Mutational analysis of a minibinder against a Spirochaetota nucleotidyl transferase domain

The binder covers a largely nonpolar helix face, together with a neighbouring strand and loops, on a polymerase nucleotidyl transferase domain-containing protein from Spirochaetota. All structures, and all gains, losses and neutral effects described here, are computed rather than measured.

Target sequence: MESANEIMNTILENKDRIKQYGVRKIGIFGSYARGEQNADSDVDLVAEFEDGAKNFDSYMELCFFLEEILHKKVDVLTPEGIDPLMKPGIEKETMYERL

Starting sequence of the 89-residue minibinder: GEEDEEKIDRAYRKAKTRVQDIIEEVEKKSGGKPFSEEEKEEISSMFQQALSMFEEEVKEEIGDEEDKKEGEAKIESIARRADRFLFFR

Computed backbone of the complex, before any changes:
């Protein structure tokens, strides 16, 4: 099973394309970040967009691209879309990389 | 074949545009405030309702069963992505 570090390495290998969608920082949270993933686990990601760059079109393309390169289902959240009650827990476990 | 792919792509783009219009209206009304659980259910229902006409378009225009299933799944994915784009799902 892939680790969170292996997932992040694949993301970083494709950072030029991911930056084209307007993403400046990406993080892994959830089962992958806790080392609790199995073969069927979705990859939980937080994508931080450049100011003014987020729109539904680029968000959709980002999601499809990430699934293509990772060969796994992904759930992509944005910081402003995270429930305030959940946000501290997510931030505590998230492994971030700047693009 | 290729004609079916073009029909699916056209339906997908129309569906995405319709959902994008809904997202813009909802975000404008919310003024950036979090949505209640009832509001999330209403908005998700709006996405599903909007997408159903494009799913029917695929059912009626695409003859190949594998292409039809692929097109319906592609359009259906729009609602899931819209929910995550607006909400923490």
């Amino acid at each position: 099973m892939e680790s969170a570090n292996e997932i992040m390495n694949t993301i970083l290998e494709n950072k030029d394309r991911i930056k084209q969608y307007g993403v400046r920082k990406i993080g892994i949270f959830g089962s992958y970040a806790r080392g609790e993933q199995n073969a069927d686990s979705d990859v939980d990601l937080v994508a931080e967009f450049e100011d003014g760059a987020k729109n539904f079109d680029s968000y959709m393309e980002l999601c499809f691209f990430l699934e293509e390169i990772l060969h796994k289902k992904v759930d992509v959240l944005t910081p402003e879309g995270i429930d305030p009650l959940m946000k501290p827990g997510i931030e505590k476990e998230t492994m971030y990389e700047r693009l | 074949g290729e004609e079916d792919e073009e029909k699916i792509d056209r339906a997908y783009r129309k569906a995405k545009t319709r959902v994008q219009d809904i997202i813009e209206e909802v975000e404008k009304k919310s003024g950036g405030k979090p949505f209640s659980e009832e509001e999330k259910e209403e908005i998700s229902s709006m996405f599903q309702q909007a997408l159903s006409m494009f799913e029917e378009e695929v059912k009626e225009e695409i003859g190949d069963e594998e292409d039809k299933k692929e097109g319906e799944a592609k359009i259906e994915s729009i609602a899931r992505r819209a929910d995550r784009f607006l909400f923490f799902r």

The binder's first and third helices meet target F56, Y59, M60, C63 and F64, which are bordered by the acidic D57, E67 and D75. Each trial mutates the parent sequence, meaning the best binder so far, and that parent is retained unless a replacement is stated.

Trial 1. V19W+A82I alters binder residues in the first and third helices that both rest against target F56. Predicted binding is far weaker than that of the parent sequence. No reliable complex emerges, perhaps because the larger side chains leave too little room for F56, although their effects cannot be separated.

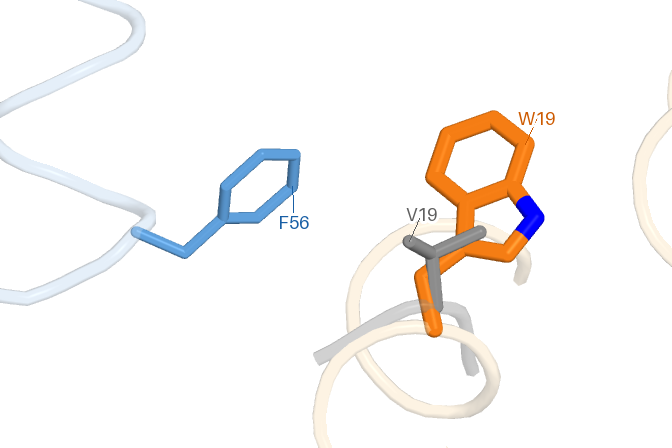
V19W overlaid on the parent's pose beside target F56, with the old side chain gray, the new one orange and the target blue, as in all close-ups. Throughout, dashed lines are the polar contacts of just the one model drawn; some don't hold up in repeat predictions, and the text doesn't count them.

Trial 2. I23P replaces another first-helix contact with target F56. Carrying it, the protein is probably a much weaker binder than its parent, and the model cannot place it confidently. Proline lacks a backbone amide hydrogen and may distort the helix that cradles F56.

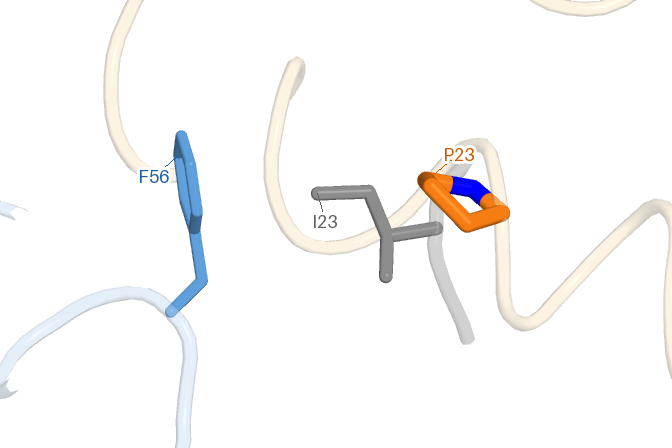
I23P overlaid on the parent's pose beside target F56.

Trial 3. Q20R+F88N changes Q20, which touches target F56, and the tail residue F88, which lies against target I82 and M86 and shares a backbone hydrogen bond with G81. The computed result is a gain in binding, and the variant becomes the parent sequence. R20 keeps the F56 contact and pairs with target D57 in place of binder K16. N88 touches target L77 and hydrogen-bonds to the backbone of T78 and G81, while binder R80 gains a salt bridge to target D75. Either mutation could be responsible.

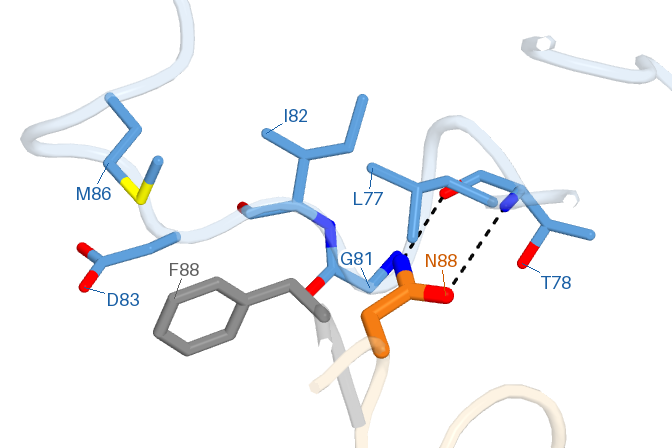
F88N with target L77, T78, G81, I82, D83 and M86.

Trial 4. I23L+R80Y alters a contact with target F56 and the arginine paired with target D75. The variant's affinity probably sinks below the parent's. L23 still meets F56, but Y80 only grazes D75. The lost charge pair is a plausible cause, though the leucine may contribute.

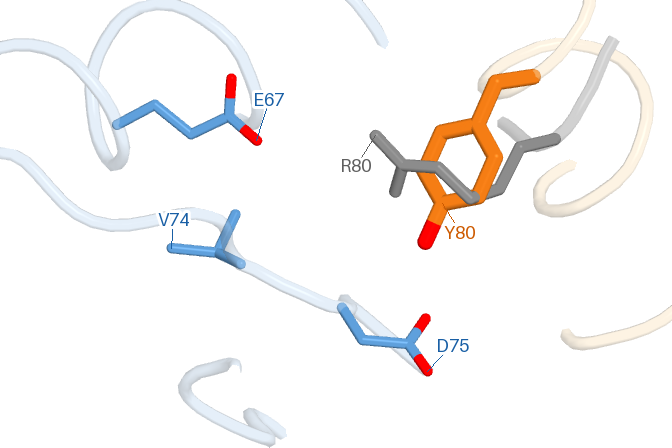
R80Y with target E67, V74 and D75.

Trial 5. I23L+A82R changes two binder residues flanking target F56. Binding is predicted to be far weaker than the parent's, and no dependable pose is found. Because L23 allowed a complex in trial 4, suspicion falls on arginine, which brings bulk and charge to a nonpolar site.

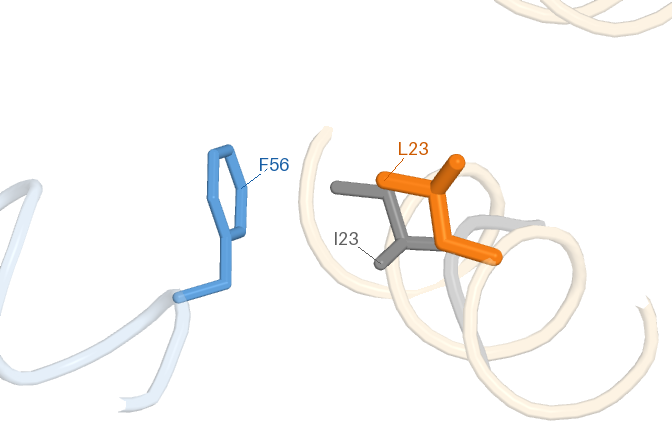
I23L overlaid on the parent's pose beside target F56.

Trial 6. R20Y+R81V replaces R20, which contacts target F56 and D57, and R81, which lies across target M60 and C63 and pairs with E67. This variant is probably a weaker binder than its parent. Y20 retains F56, and V81 touches target Y59, M60, C63 and F64. Binder K16 and R80 take over the salt bridges, but R80 gives up target D75, and the new packing apparently fails to compensate.

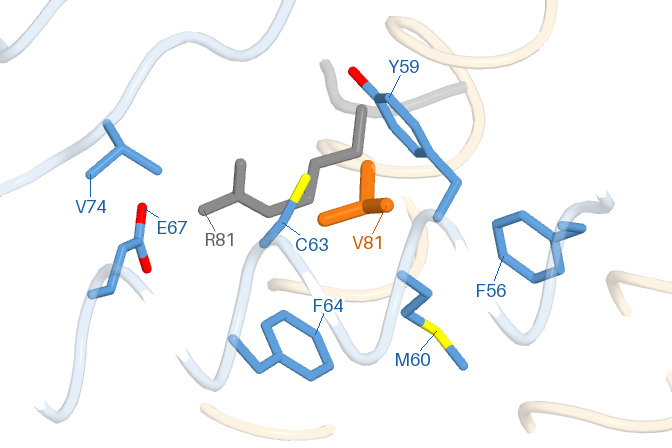
R81V with target F56, Y59, M60, C63, F64, E67 and V74.

Trial 7. F85D+N88Q alters F85, which sits among target K54, N55, F56 and Y59, and N88, which hydrogen-bonds to the target backbone at T78 and G81. The predicted result is a large loss in binding, with no trustworthy arrangement of the complex. Exchanging a well-packed ring for a carboxylate is the likelier cause, although it is not isolated here.

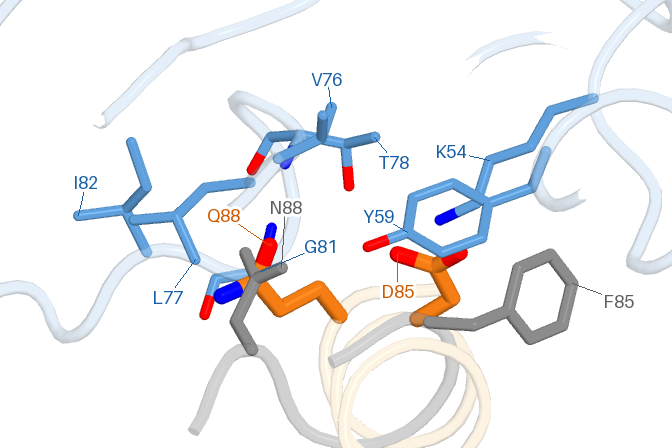
F85D+N88Q overlaid on the parent's pose with target K54, Y59, V76, L77, T78, G81 and I82.

Trial 8. K16T shortens a lysine that now touches target F56 and M60 and pairs with E61. Affinity probably stays level with the parent's. Threonine keeps the nonpolar contacts without the salt bridge, suggesting that this charge pair contributes little.

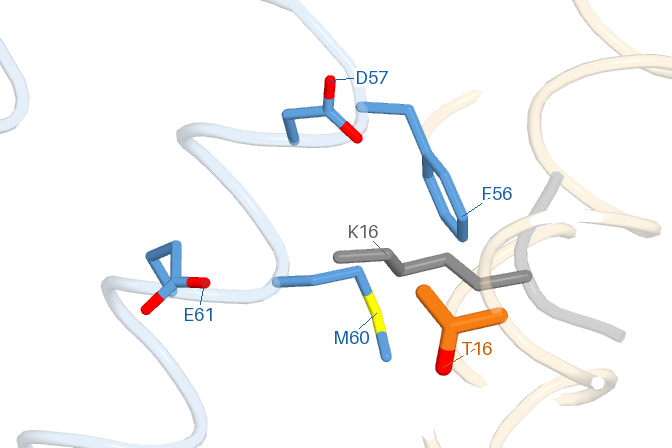
K16T with target F56, D57, M60 and E61.

Trial 9. A82V+F85Y enlarges A82, beside target F56, and F85, among target K54, N55, F56 and Y59. Modelled binding is weaker than the parent's. Both keep their partners, and Y85 adds a hydrogen bond to the F56 backbone. However, binder R20 leaves F56 and R80 loses target D75, so the added bulk may shift the fit.

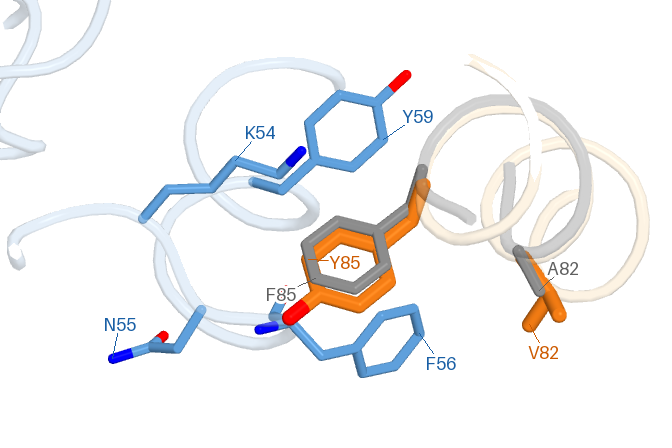
A82V+F85Y with target K54, N55, F56 and Y59.

Trial 10. R81F+R84L replaces R81, which contacts target M60, C63 and E67, and R84, which touches target Y59 and L77 and pairs with D75. The variant is probably a stronger binder, and it becomes the parent sequence. F81 covers target M60, C63, F64 and E67, while L84 rests on Y59 and D75. Binder K74 and S77 also reach target F64. Nonpolar coverage seems to outweigh the surrendered salt bridges, particularly as binder R80 now pairs with both acids.

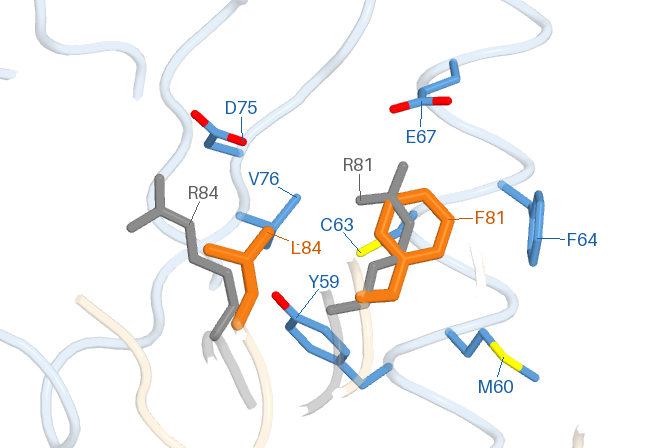
R81F+R84L with target Y59, M60, C63, F64, E67, D75 and V76.

Trial 11. A82L+F85M again changes the alanine beside target F56 and the ring held among target K54, N55, F56 and Y59. The computed result is a large loss in binding, and the binder's position becomes uncertain. Leucine may crowd F56, methionine may substitute poorly for a flat ring, or both.

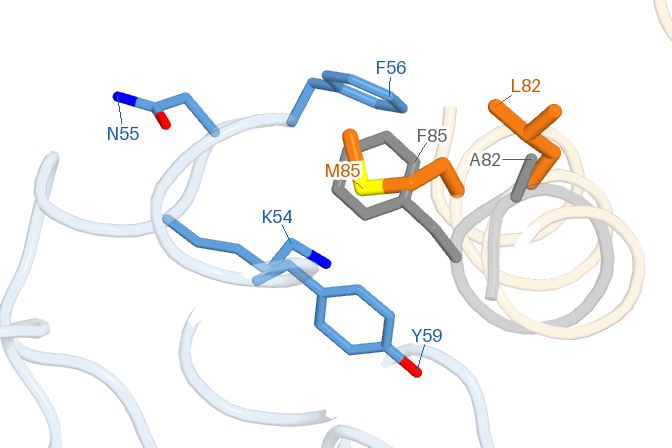
A82L+F85M with target K54, N55, F56 and Y59.

Trial 12. F85S alone replaces the ring that contacts target K54, N55, F56 and Y59. Affinity probably falls far below the parent's, and no convincing complex forms. This single mutation points to F85 as an anchor whose space a small polar side chain cannot fill.

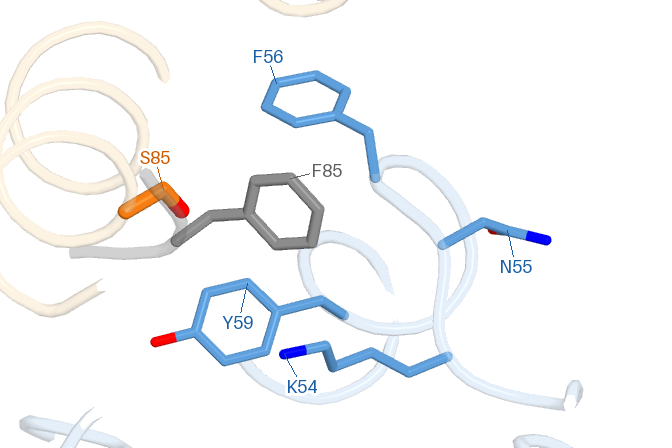
F85S with target K54, N55, F56 and Y59.

Trial 13. K16R+R80L alters K16, which contacts target M60 and E61, and R80, which pairs with target E67 and D75, touches K73 and hydrogen-bonds to the V74 backbone. Predicted binding is far weaker than the parent's, with no well-defined pose. Since position 16 tolerated threonine and arginine preserves its charge, loss of the R80 polar network is the more likely explanation.

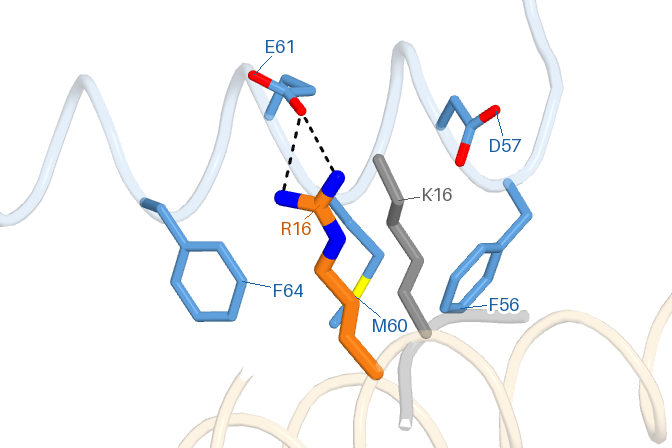
K16R with target F56, D57, M60, E61 and F64.

Trial 14. R89L changes the binder's last residue, which only brushes target L77. The variant probably binds about as well as its parent. Leucine is equally peripheral, which would explain the indifference to charge.

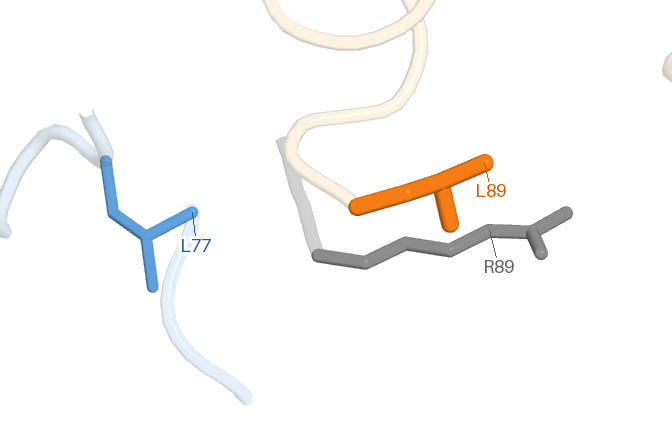
R89L with target L77.

Trial 15. S77T+N88F alters binder S77, against target F64, and N88, which touches target L77 and G81 and hydrogen-bonds to T78. The computed result is parity with the parent sequence. T77 keeps the F64 contact, while F88 touches only target L77. The tail's hydrogen bonds therefore seem dispensable here, unless threonine offsets their loss.

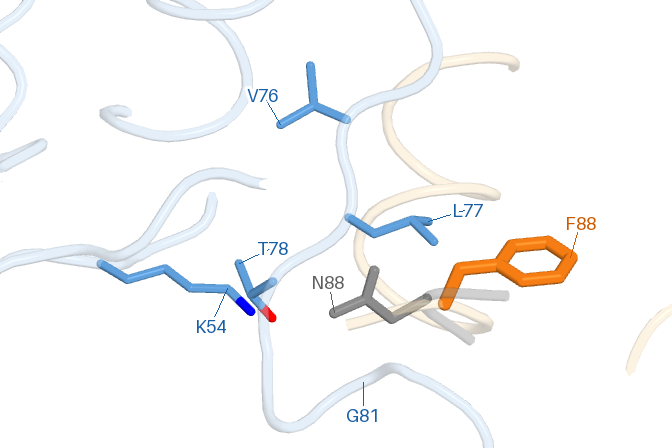
N88F with target K54, V76, L77, T78 and G81.

Trial 16. I23V trims one carbon from a side chain resting on target F56. Affinity probably rises above the parent's, and the variant becomes the parent sequence. V23 still meets F56, while binder Y12, K16 and I78 lose touch with target M60. The contacts do not explain the gain, though valine may let F56 settle more closely.

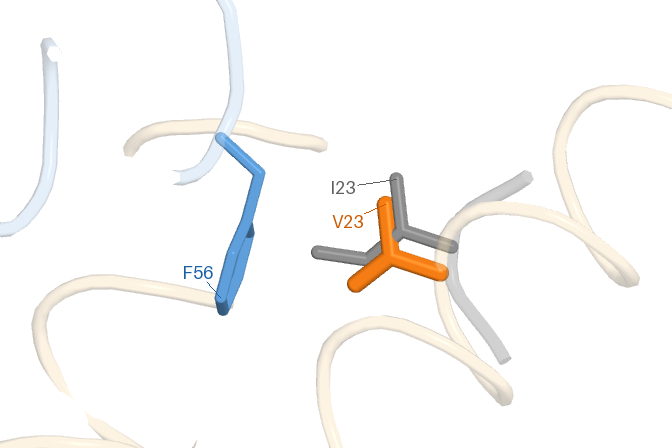
I23V with target F56.

Trial 17. F81L replaces the ring spanning target M60, C63, F64 and E67. Binding is predicted to be weaker than the parent's. Leucine keeps the nonpolar partners but no longer reaches E67, suggesting that the broader aromatic side chain covers this surface better.

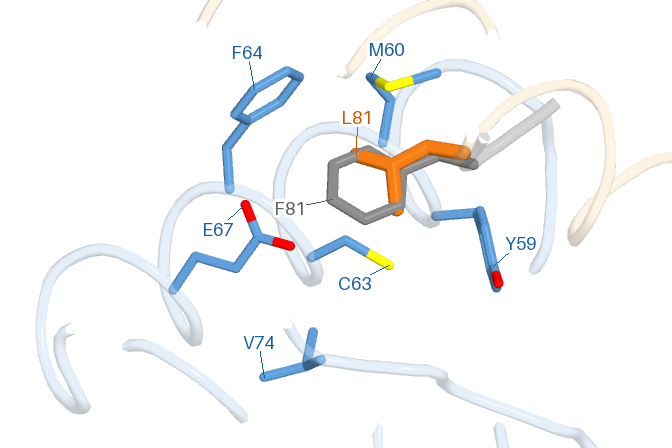
F81L with target Y59, M60, C63, F64, E67 and V74.

Trial 18. E27L+Q48M changes residues in the binder's first and second helices that make no consistent target contact. The variant is probably no different a binder from its parent. Binder K16 regains target M60, but the new side chains stay outside the interface, consistent with the neutral result.

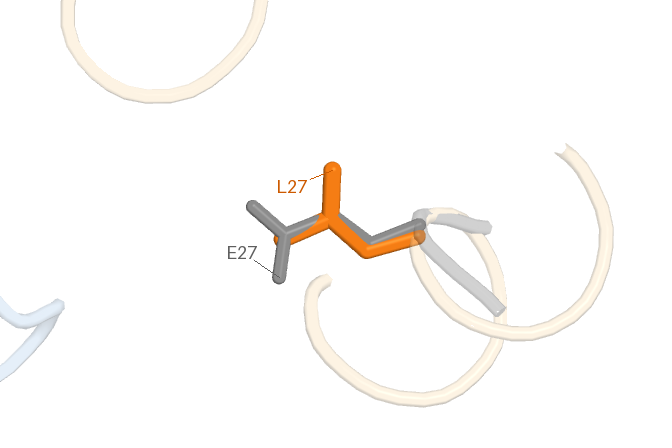
E27L, with no target residue close enough to be drawn.

Trial 19. I78A shortens a third-helix residue lying against target F64. The predicted result is a large loss in binding. Alanine scarcely reaches target M60 or F64, and probably leaves a gap in the nonpolar interface.

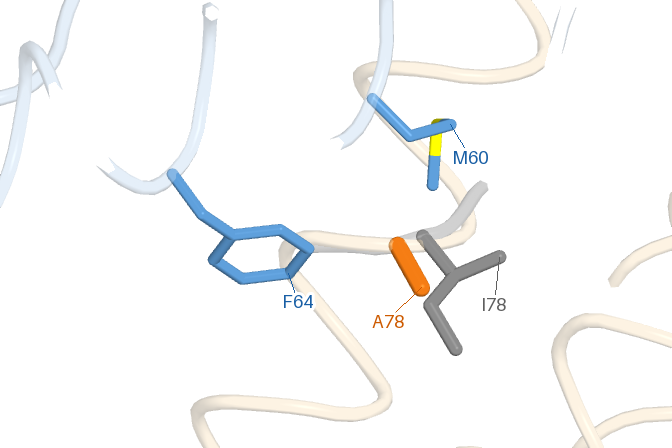
I78A with target M60 and F64.

The best design overall is that of trial 16, carrying Q20R+I23V+R81F+R84L+F88N. It is predicted to bind far better than the starting sequence, through a confidently modelled interface.

Final sequence: GEEDEEKIDRAYRKAKTRVRDIVEEVEKKSGGKPFSEEEKEEISSMFQQALSMFEEEVKEEIGDEEDKKEGEAKIESIARFADLFLFNR

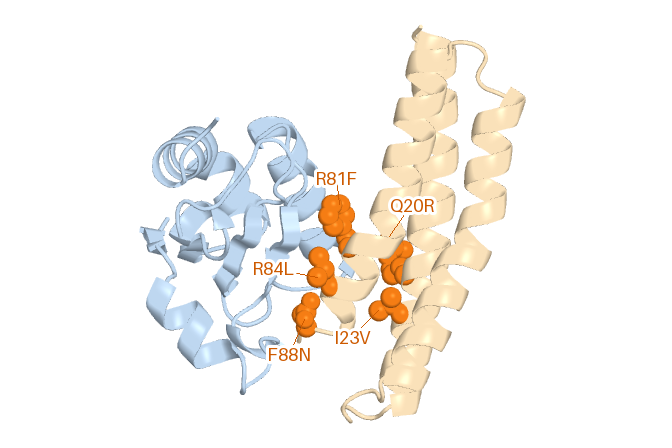
The final complex, with the target pale blue, the binder pale orange and side chains that differ from the start shown as orange spheres.

The predictions favor a binder that closely covers the target's nonpolar helix face. Target F56 is best enclosed by compact residues, valine at binder positions 19 and 23 and alanine at 82, with phenylalanine at 85 also reaching target Y59. Every variant enlarging position 82 or replacing F85 fares worse, although only F85S isolates one of these changes. Around target M60, C63 and F64, the preference is for an aromatic ring at binder position 81 and the bulk of isoleucine at 78, with leucine at 84 beside target Y59.

Positive charge is favored at the acidic rim, with binder R20 facing target D57 and R80 facing E67, though this evidence comes from paired mutations. Binder positions 16, 27, 48, 88 and 89 appear more permissive. The predictions argue against proline in the first helix, crowding around target F56, small or polar replacements for the nonpolar anchors, and removal of the charge at position 80.